# Shaping a nanobody against ribosomal protein uS8

An arginine on a loop of the target meets aromatic, polar and acidic side chains of the starting nanobody all at once. That target is uS8, a protein of the bacterial small ribosomal subunit. Every structure here is computed, and each verdict reflects a prediction, not a measured affinity.

Target: MMMTDPLGDMLTRIRNASRAGHPGTQCPSSRLKLAVARAMKDEGYLDRVEVEGKGGKPELQLGIRYGDDGAPILDGLRRISRPSRRVYVGAAEIPKVRNGLGVAILSTPKGILSDRAAREAKVGGEILCEVW

Starting nanobody: QVQLQESGGGLVQAGGSLRLSCAVSGITVEDYVMYWYRQAPGKQRELVAIIFLFGGTKYADSAKGRFTISRDNTKNTVYLQMDNLKPEDTAVYYCNADDGDGDYWGQGTQVTVSS

Here is the predicted structure of the unmutated complex.
């Protein structure tokens, strides 16, 4: 059975694990999933992003980051562009997430970038998700 | 039960203006990406405007500079202000709310622009 939105599946697993208080989650790896997960880690929402396993079935291992009070750093997450309905923005149209306290993650000609990095590079692209 | 109800359509002469409303119940519009789409007879439904969760906007090229999407969170309502209307804007206009897992659609409101 083919998964219709593999990136959306990863994001849902992250959100569910975060809300359940789990230390982490996992999913099948892909270049896109890895790049998005790394962007989330770089922005402080995940504490671990690792690819494990060989032989054609690598798995992403994703650690959920929690604050000193035990609450997850991830407050909210929204998948924007989906395979069934793609959403593109130009550089001037990239939205701010929670007035800059959150991030948007985009697929651009220069790679997977945060909203800040995409604005600096003056590129737009497919807005994959908003995270806060 | 989620309900999106569009209103404000009608017949207008070219160069005129209309303001469409999408009254929403059962969900909070702030929690959704809100869209306006339109569909002319015999054509595919096309994107007109987006308002993102935190207020950013995007417009189709055909709408830029003439249309403005906005949101009133106290009324749980999304608007499309349409200025300098052209006959090419004639279509049924639909409101759509999306949370990343699924979406909700209104039934649409007819806009007809006469030359």
């Amino acid at each position: 059975m083919m998964m219709t939105d593999p990136l959306g599946d990863m994001l849902t697993r992250i959100r569910n694990a975060s809300r359940a208080g789990h230390p982490g989650t996992q999913c099948p790896s892909s270049r896109l999933k890895l790049a998005v997960a790394r962007a989330m880690k770089d922005e402080g929402y995940l504490d671990r992003v690792e690819v494990e396993g060989k032989g054609g079935k690598p798995e992403l291992q994703l650690g959920i980051r929690y604050g000193d009070d035990g609450a997850p750093i991830l407050d909210g997450l929204r998948r924007i562009s989906r395979p069934s309905r793609r959403v593109y923005v130009g550089a001037a149209e990239i939205p701010k997430v929670r007035n800059g306290l959150g991030v948007a993650i985009l697929s651009t000609p220069k790679g997977i970038l945060s909203d800040r990095a995409a604005r600096e590079a003056k590129v737009g692209g497919e807005i994959l998700c908003e995270v806060w | 039960q989620v309900q999106l109800q569009e209103s404000g359509g009608g017949l207008v002469q070219a160069g005129g203006s209309l303001r469409l409303s999408c009254a929403v119940s059962g969900i909070t519009v702030e929690d959704y990406v809100m869209y306006w789409y339109r569909q002319a007879p015999g054509k595919q439904r096309e994107l007109v405007a987006i308002i993102f969760l935190f207020g950013g906007t995007k417009y189709a090229d055909s709408a830029k500079g003439r249309f403005t999407i906005s949101r009133d969170n106290t009324k749980n309502t999304v608007y499309l202000q349409m200025d300098n209307l052209k006959p090419e804007d004639t279509a049924v206009y639909y409101c759509n709310a999306d949370d990343g897992d699924g979406d909700y659609w209104g039934q649409g409101t007819q806009v007809t622009v006469s030359s």

Numbering runs sequentially along each chain, not by an antibody scheme. All edits are to the binder, and each design builds on the best design so far.

## 1. Position 54

Problem: The binder's Phe54, in CDR2, rests against the target's Val97, Arg98 and Trp132. Does tyrosine in place of Phe54 weaken or strengthen the predicted association?

Solution: It weakens it greatly. The variant cannot be placed reliably on the target. The only addition is a hydroxyl, which this site may have no room for.

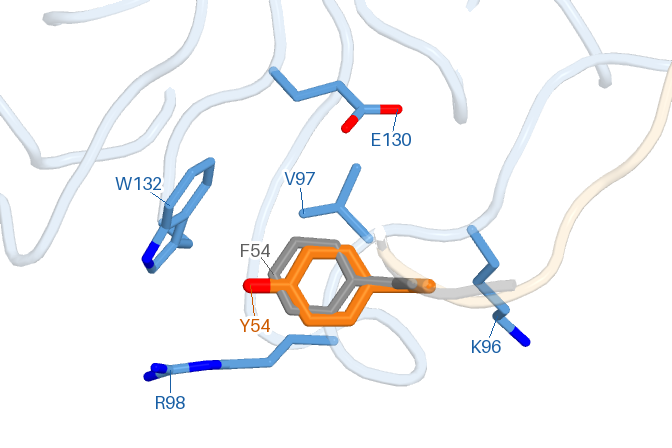
Tyrosine in place of Phe54 near Val97, Arg98 and Trp132, with the old side chain gray, the new one orange and target residues blue. These views use one predicted model apiece and draw its polar contacts as dashes; some don't hold up in repeat predictions, and the text doesn't count them.

## 2. Position 58

Problem: Lys58, in CDR2, forms a salt bridge with the target's Glu93 and a hydrogen bond to its Tyr88 backbone. Is leucine in place of Lys58 predicted to outperform the best design so far?

Solution: Yes, and the edit is kept. Leu58 lies against the target's Val89 and Glu93, while the binder's Phe52 loses touch with Val89. Nonpolar cover here may be worth more than polar bonds that compete with water.

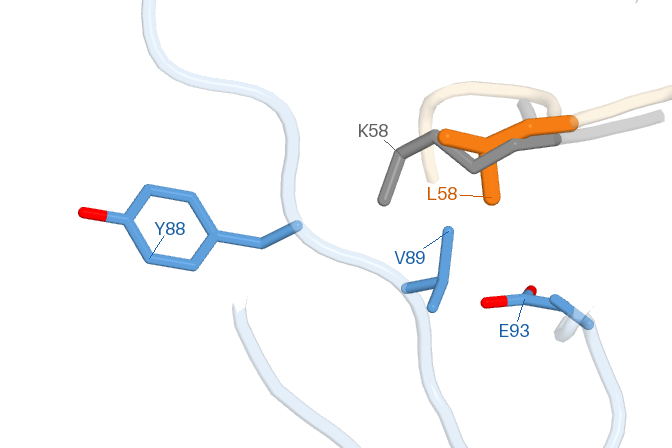
Leucine in place of Lys58, beside the target's Tyr88, Val89 and Glu93.

## 3. Position 98

Problem: The binder's Asp98, in CDR3, forms salt bridges with the target's Arg82 and Arg85. Is serine in place of Asp98 a predicted gain, a loss, or neutral?

Solution: A loss. Ser98 offers only a hydrogen bond to Arg85. These neighboring arginines probably need a negatively charged partner.

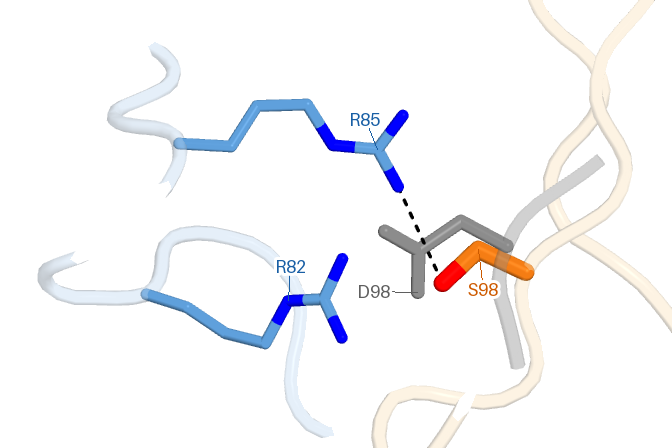
Serine in place of Asp98, with the target's Arg82 and Arg85.

## 4. Position 52

Problem: Phe52, in CDR2, nestles among the target's Val87, Pro95 and Ile127. If the budget covers only predicted improvements, does tyrosine in place of Phe52 qualify?

Solution: It doesn't; predicted binding falls sharply. No trustworthy arrangement of the complex emerges. A hydroxyl is likely costly to bury among these nonpolar side chains.

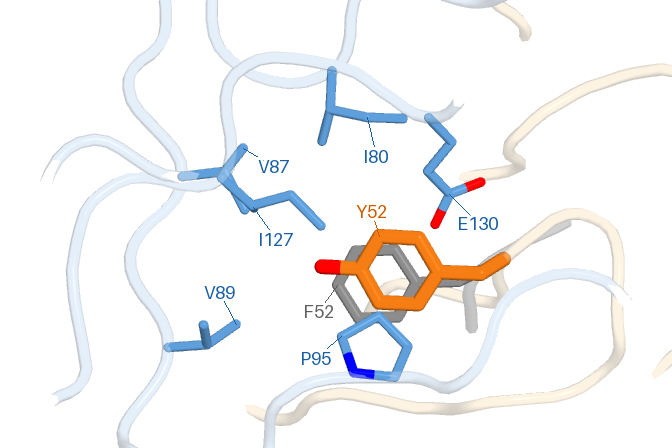
Tyrosine in place of Phe52, amid the target's Val87, Pro95 and Ile127.

## 5. Position 100

Problem: Gly100, in CDR3, only grazes the target's Arg79 and Arg82. Does methionine in place of Gly100 strengthen or weaken the modelled association?

Solution: It weakens it. Met100 reaches the target's Leu11, Thr12, Leu77, Arg78 and Arg79, and the binder's Asp99 gains a backbone hydrogen bond to Arg82. However, the binder's Phe52 leaves Val87. The new bulk may shift the nanobody, or the loop may need glycine's flexibility.

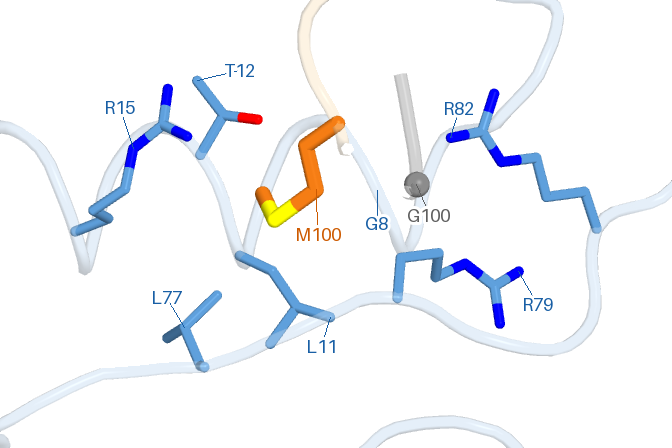
Methionine in place of Gly100, near the target's Leu11, Thr12, Leu77 and Arg79.

## 6. Positions 35 and 53

Problem: Tyr35, in CDR1, leans on the target's Arg85 and Val87, and Leu53, in CDR2, on its Arg78 and Trp132. Are histidine in place of Tyr35 and phenylalanine in place of Leu53 together expected to beat the best design so far?

Solution: No, they fall far short in prediction. The modelled placement becomes uncertain. Lost cover at 35 or crowding at 53 could be responsible, but the edits cannot be separated.

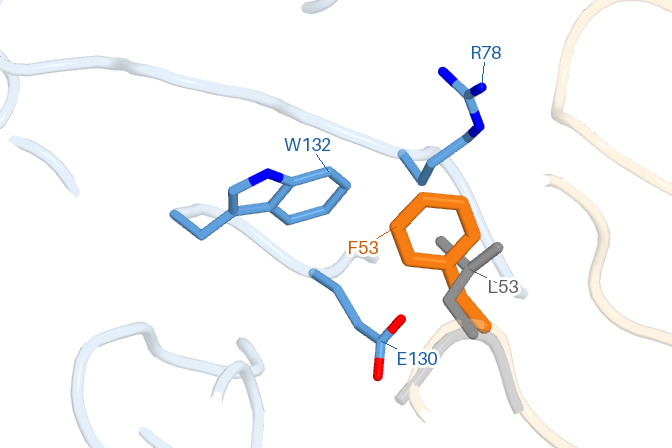
Phenylalanine in place of Leu53, overlaid on the earlier design's pose, with the target's Arg78, Glu130 and Trp132.

## 7. Position 100

Problem: Gly100 sits at the fringe of the target's Arg79 and Arg82. Would you label phenylalanine in place of Gly100 a predicted gain, a loss, or neutral?

Solution: A large loss. The ring meets the target's Gly8, Leu11, Arg15, Leu77, Arg78 and Arg79. As with methionine, the binder's Asp99 gains a backbone bond to Arg82 and Phe52 parts from Val87. A rigid ring may disturb the fit even more than a flexible chain does.

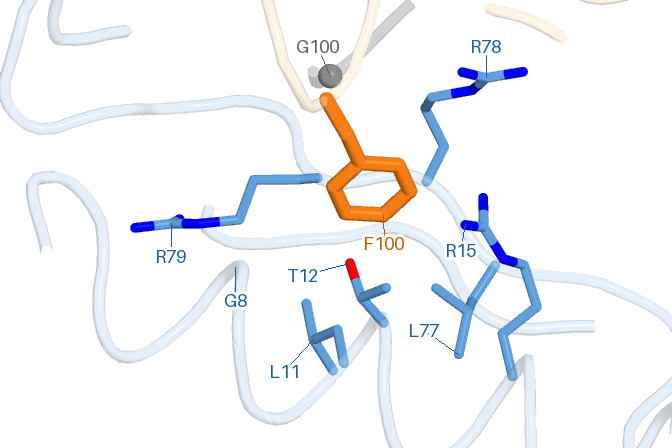
Phenylalanine in place of Gly100, near the target's Gly8, Leu11, Arg15 and Leu77.

## 8. Position 58

Problem: Leu58 covers the target's Val89 and Glu93. Does valine in place of Leu58 earn a share of a budget reserved for improvements?

Solution: It doesn't; predicted binding is about flat, so leucine stays. Val58 touches the same residues, suggesting that a smaller nonpolar side chain suffices.

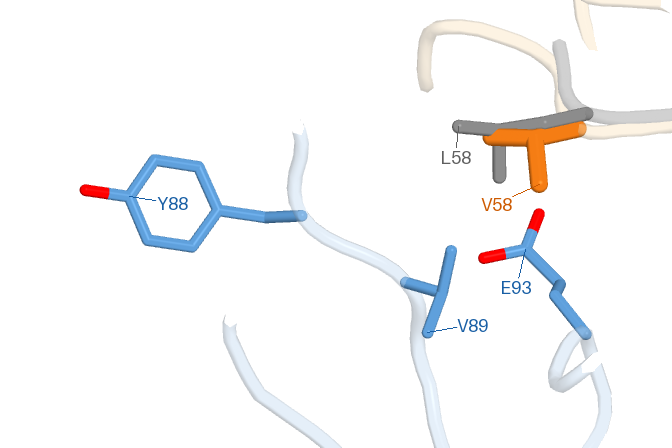
Valine in place of Leu58, beside the target's Tyr88, Val89 and Glu93.

## 9. Position 52

Problem: Phe52 fills the space by the target's Val87, Pro95 and Ile127. Does histidine in place of Phe52 weaken or strengthen the computed association?

Solution: It weakens it severely. No dependable binding geometry is found. Histidine, like tyrosine, brings polar atoms, so this patch appears to want a purely nonpolar partner.

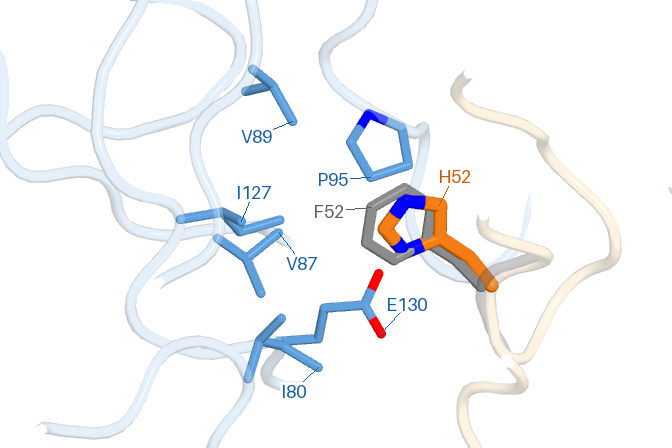
Histidine in place of Phe52, overlaid on the earlier design's pose, with the target's Val87, Pro95 and Ile127.

## 10. Positions 58 and 101

Problem: Leu58 contacts the target's Val89 and Glu93, and Asp101, in CDR3, forms a salt bridge with its Arg15. Are valine in place of Leu58 and tyrosine in place of Asp101 predicted to outperform the best design so far?

Solution: Yes, and both edits carry forward. Val58 keeps leucine's contacts, while Tyr101 lies along the target's Arg15 and hydrogen-bonds to it and Thr12. The binder's Phe52 regains Val89, though Asp103 loses a salt bridge to Arg82. Valine alone is neutral, so tyrosine probably supplies the gain, perhaps by giving the arginine a broad face to rest against.

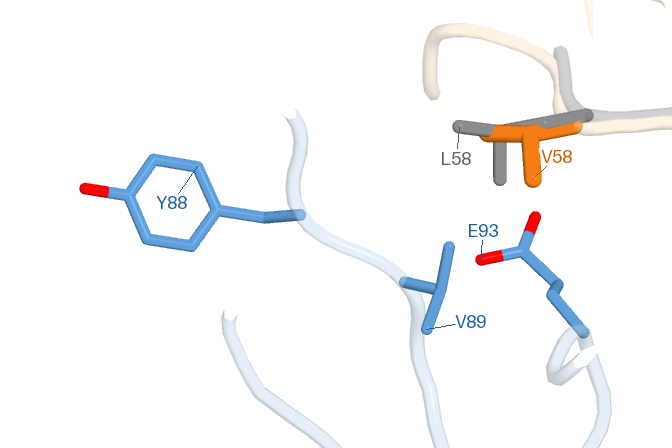
Valine in place of Leu58, one of this design's edits, with the target's Tyr88, Val89 and Glu93.

## 11. Positions 58 and 102

Problem: Val58 sits against the target's Val89 and Glu93, and Gly102, in CDR3, brushes its Arg82. Do arginine in place of Val58 and leucine in place of Gly102 make a predicted gain, a loss, or neither?

Solution: A large loss. Arg58 restores lysine's bonds to the target's Tyr88 and Glu93, while Leu102 finds no lasting partner. The binder's Tyr37 loses its hydrogen bond to Arg85, and Tyr101 trades its bond to Arg15 for one to the Gly8 backbone. Either the returning charge or a stiffer CDR3 might be at fault.

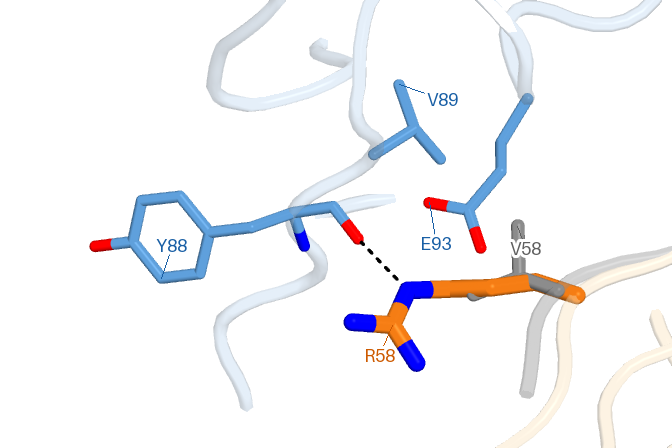
Arginine in place of Val58, beside the target's Tyr88, Val89 and Glu93.

## 12. Position 56

Problem: Gly56, in CDR2, skims the target's Pro95. Does proline in place of Gly56 qualify as an improvement worth funding?

Solution: It doesn't; expected binding hardly moves, and glycine stays. Pro56 settles against Pro95 and the binder's Asp103 regains Arg82, but Phe52 loses Val87 and Val89. These changes may cancel out.

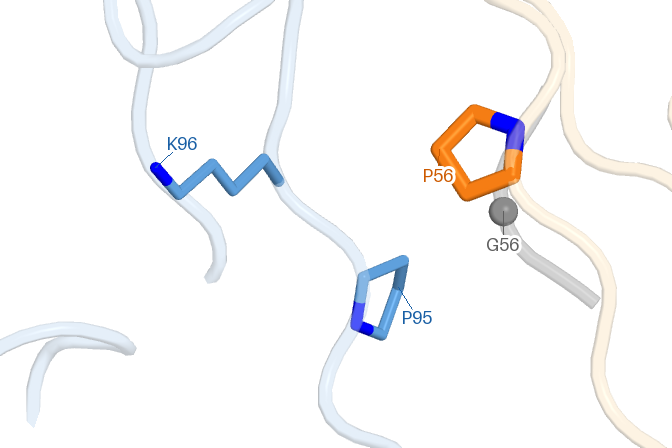
Proline in place of Gly56, near the target's Pro95 and Lys96.

## 13. Positions 31 and 35

Problem: In CDR1, Asp31 makes a backbone hydrogen bond to the target's Arg78, and Tyr35 covers its Arg85 and Val87. Do proline in place of Asp31 and glutamate in place of Tyr35 strengthen or weaken the predicted association?

Solution: They weaken it greatly. Pro31 keeps the backbone bond, and Glu35 forms a salt bridge with Arg85. The binder's Ile50 picks up Val87 and Asp103 regains Arg82, but Phe52 and Val58 both lose Val89, and Val58 also leaves Glu93. Charge may be a poor substitute for the ring, although proline could contribute too.

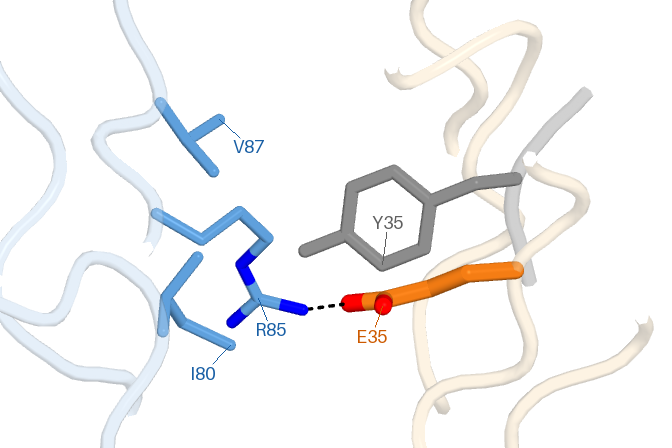
Glutamate in place of Tyr35, with the target's Ile80, Arg85 and Val87.

## 14. Positions 32 and 59

Problem: Tyr32, in CDR1, has only glancing contact with the target's Arg78, as does Tyr59, in CDR2, with its Glu93. Are serine in place of Tyr32 and methionine in place of Tyr59 expected to surpass the best design so far?

Solution: No, predicted performance is on par, and neither is kept. Ser32 stays peripheral, and Met59 makes a backbone hydrogen bond to Glu93. The binder's Asp98 fits less closely against Arg85, and Tyr101 loses its hydrogen bonds, which hints that its ring matters more than its hydroxyl.

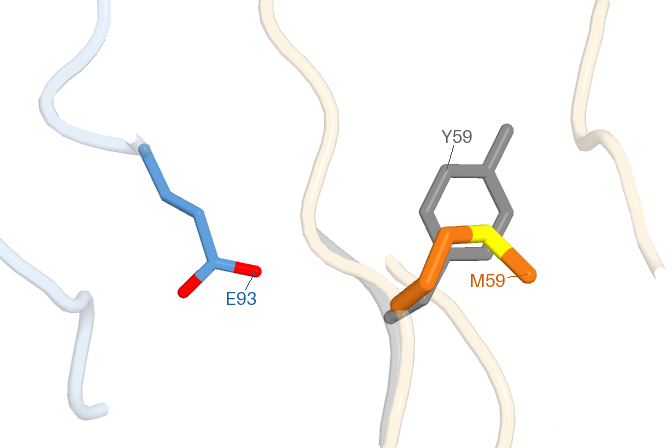
Methionine in place of Tyr59, beside the target's Glu93.

## 15. Position 35

Problem: Tyr35 spans the target's Arg85 and Val87. Is glutamine in place of Tyr35 a predicted gain, a loss, or neutral?

Solution: A loss. Gln35 scarcely reaches Arg85 and misses Val87. The binder's Asp98 also loosens against Arg85, though Tyr101 gains a backbone bond to Arg82. This lone edit suggests that tyrosine's broad ring is valuable, consistent with the designs carrying histidine or glutamate here.

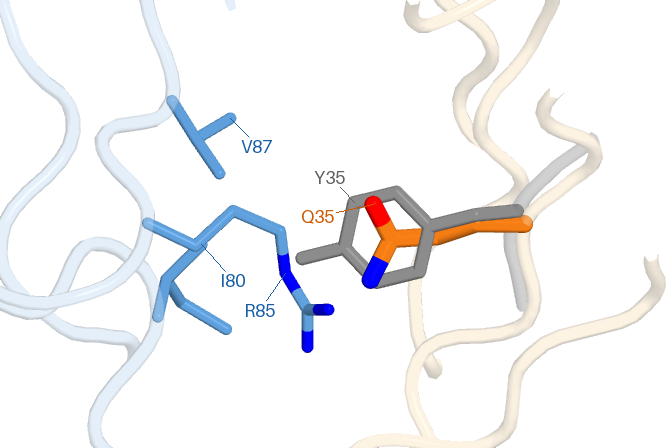
Glutamine in place of Tyr35, with the target's Ile80, Arg85 and Val87.

## What this target wants

The best design overall is design 10, with valine in place of Lys58 and tyrosine in place of Asp101. Its interface is modelled with confidence, and it is predicted to bind better than the starting nanobody.

Final nanobody: QVQLQESGGGLVQAGGSLRLSCAVSGITVEDYVMYWYRQAPGKQRELVAIIFLFGGTVYADSAKGRFTISRDNTKNTVYLQMDNLKPEDTAVYYCNADDGYGDYWGQGTQVTVSS

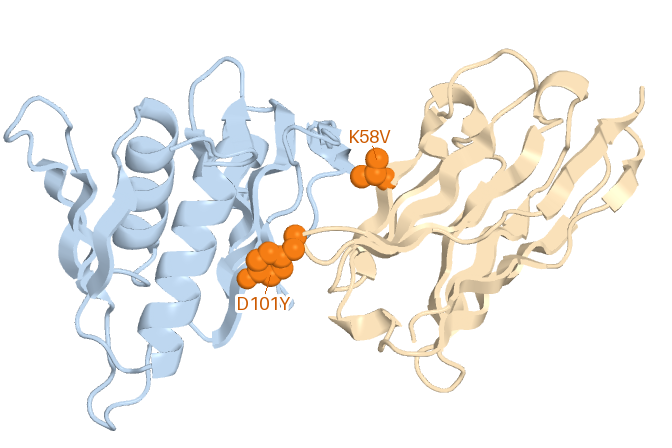
The final complex, with the target pale blue, the binder pale orange and side chains that differ from the start as orange spheres.

The predictions favor nonpolar side chains in CDR2: Phe52 against the target's Ile80, Val87, Val89, Pro95 and Ile127, Phe54 by its Val97, Arg98 and Trp132, and valine or leucine at 58 over its Val89 and Glu93.

Around the target's Arg85, they favor the binder's Tyr35 ring and Asp98 charge, with Tyr37, Asn96 and Asp103 supplying further polar contacts. At the target's Arg15, they prefer tyrosine to aspartate at binder position 101.

They disfavor polar atoms on the rings at 52 and 54, smaller polar replacements for Tyr35, removing the charge at 98, and bulk at Gly100. Extra contacts or salt bridges alone do not promise better predicted binding, especially when established contacts slip elsewhere.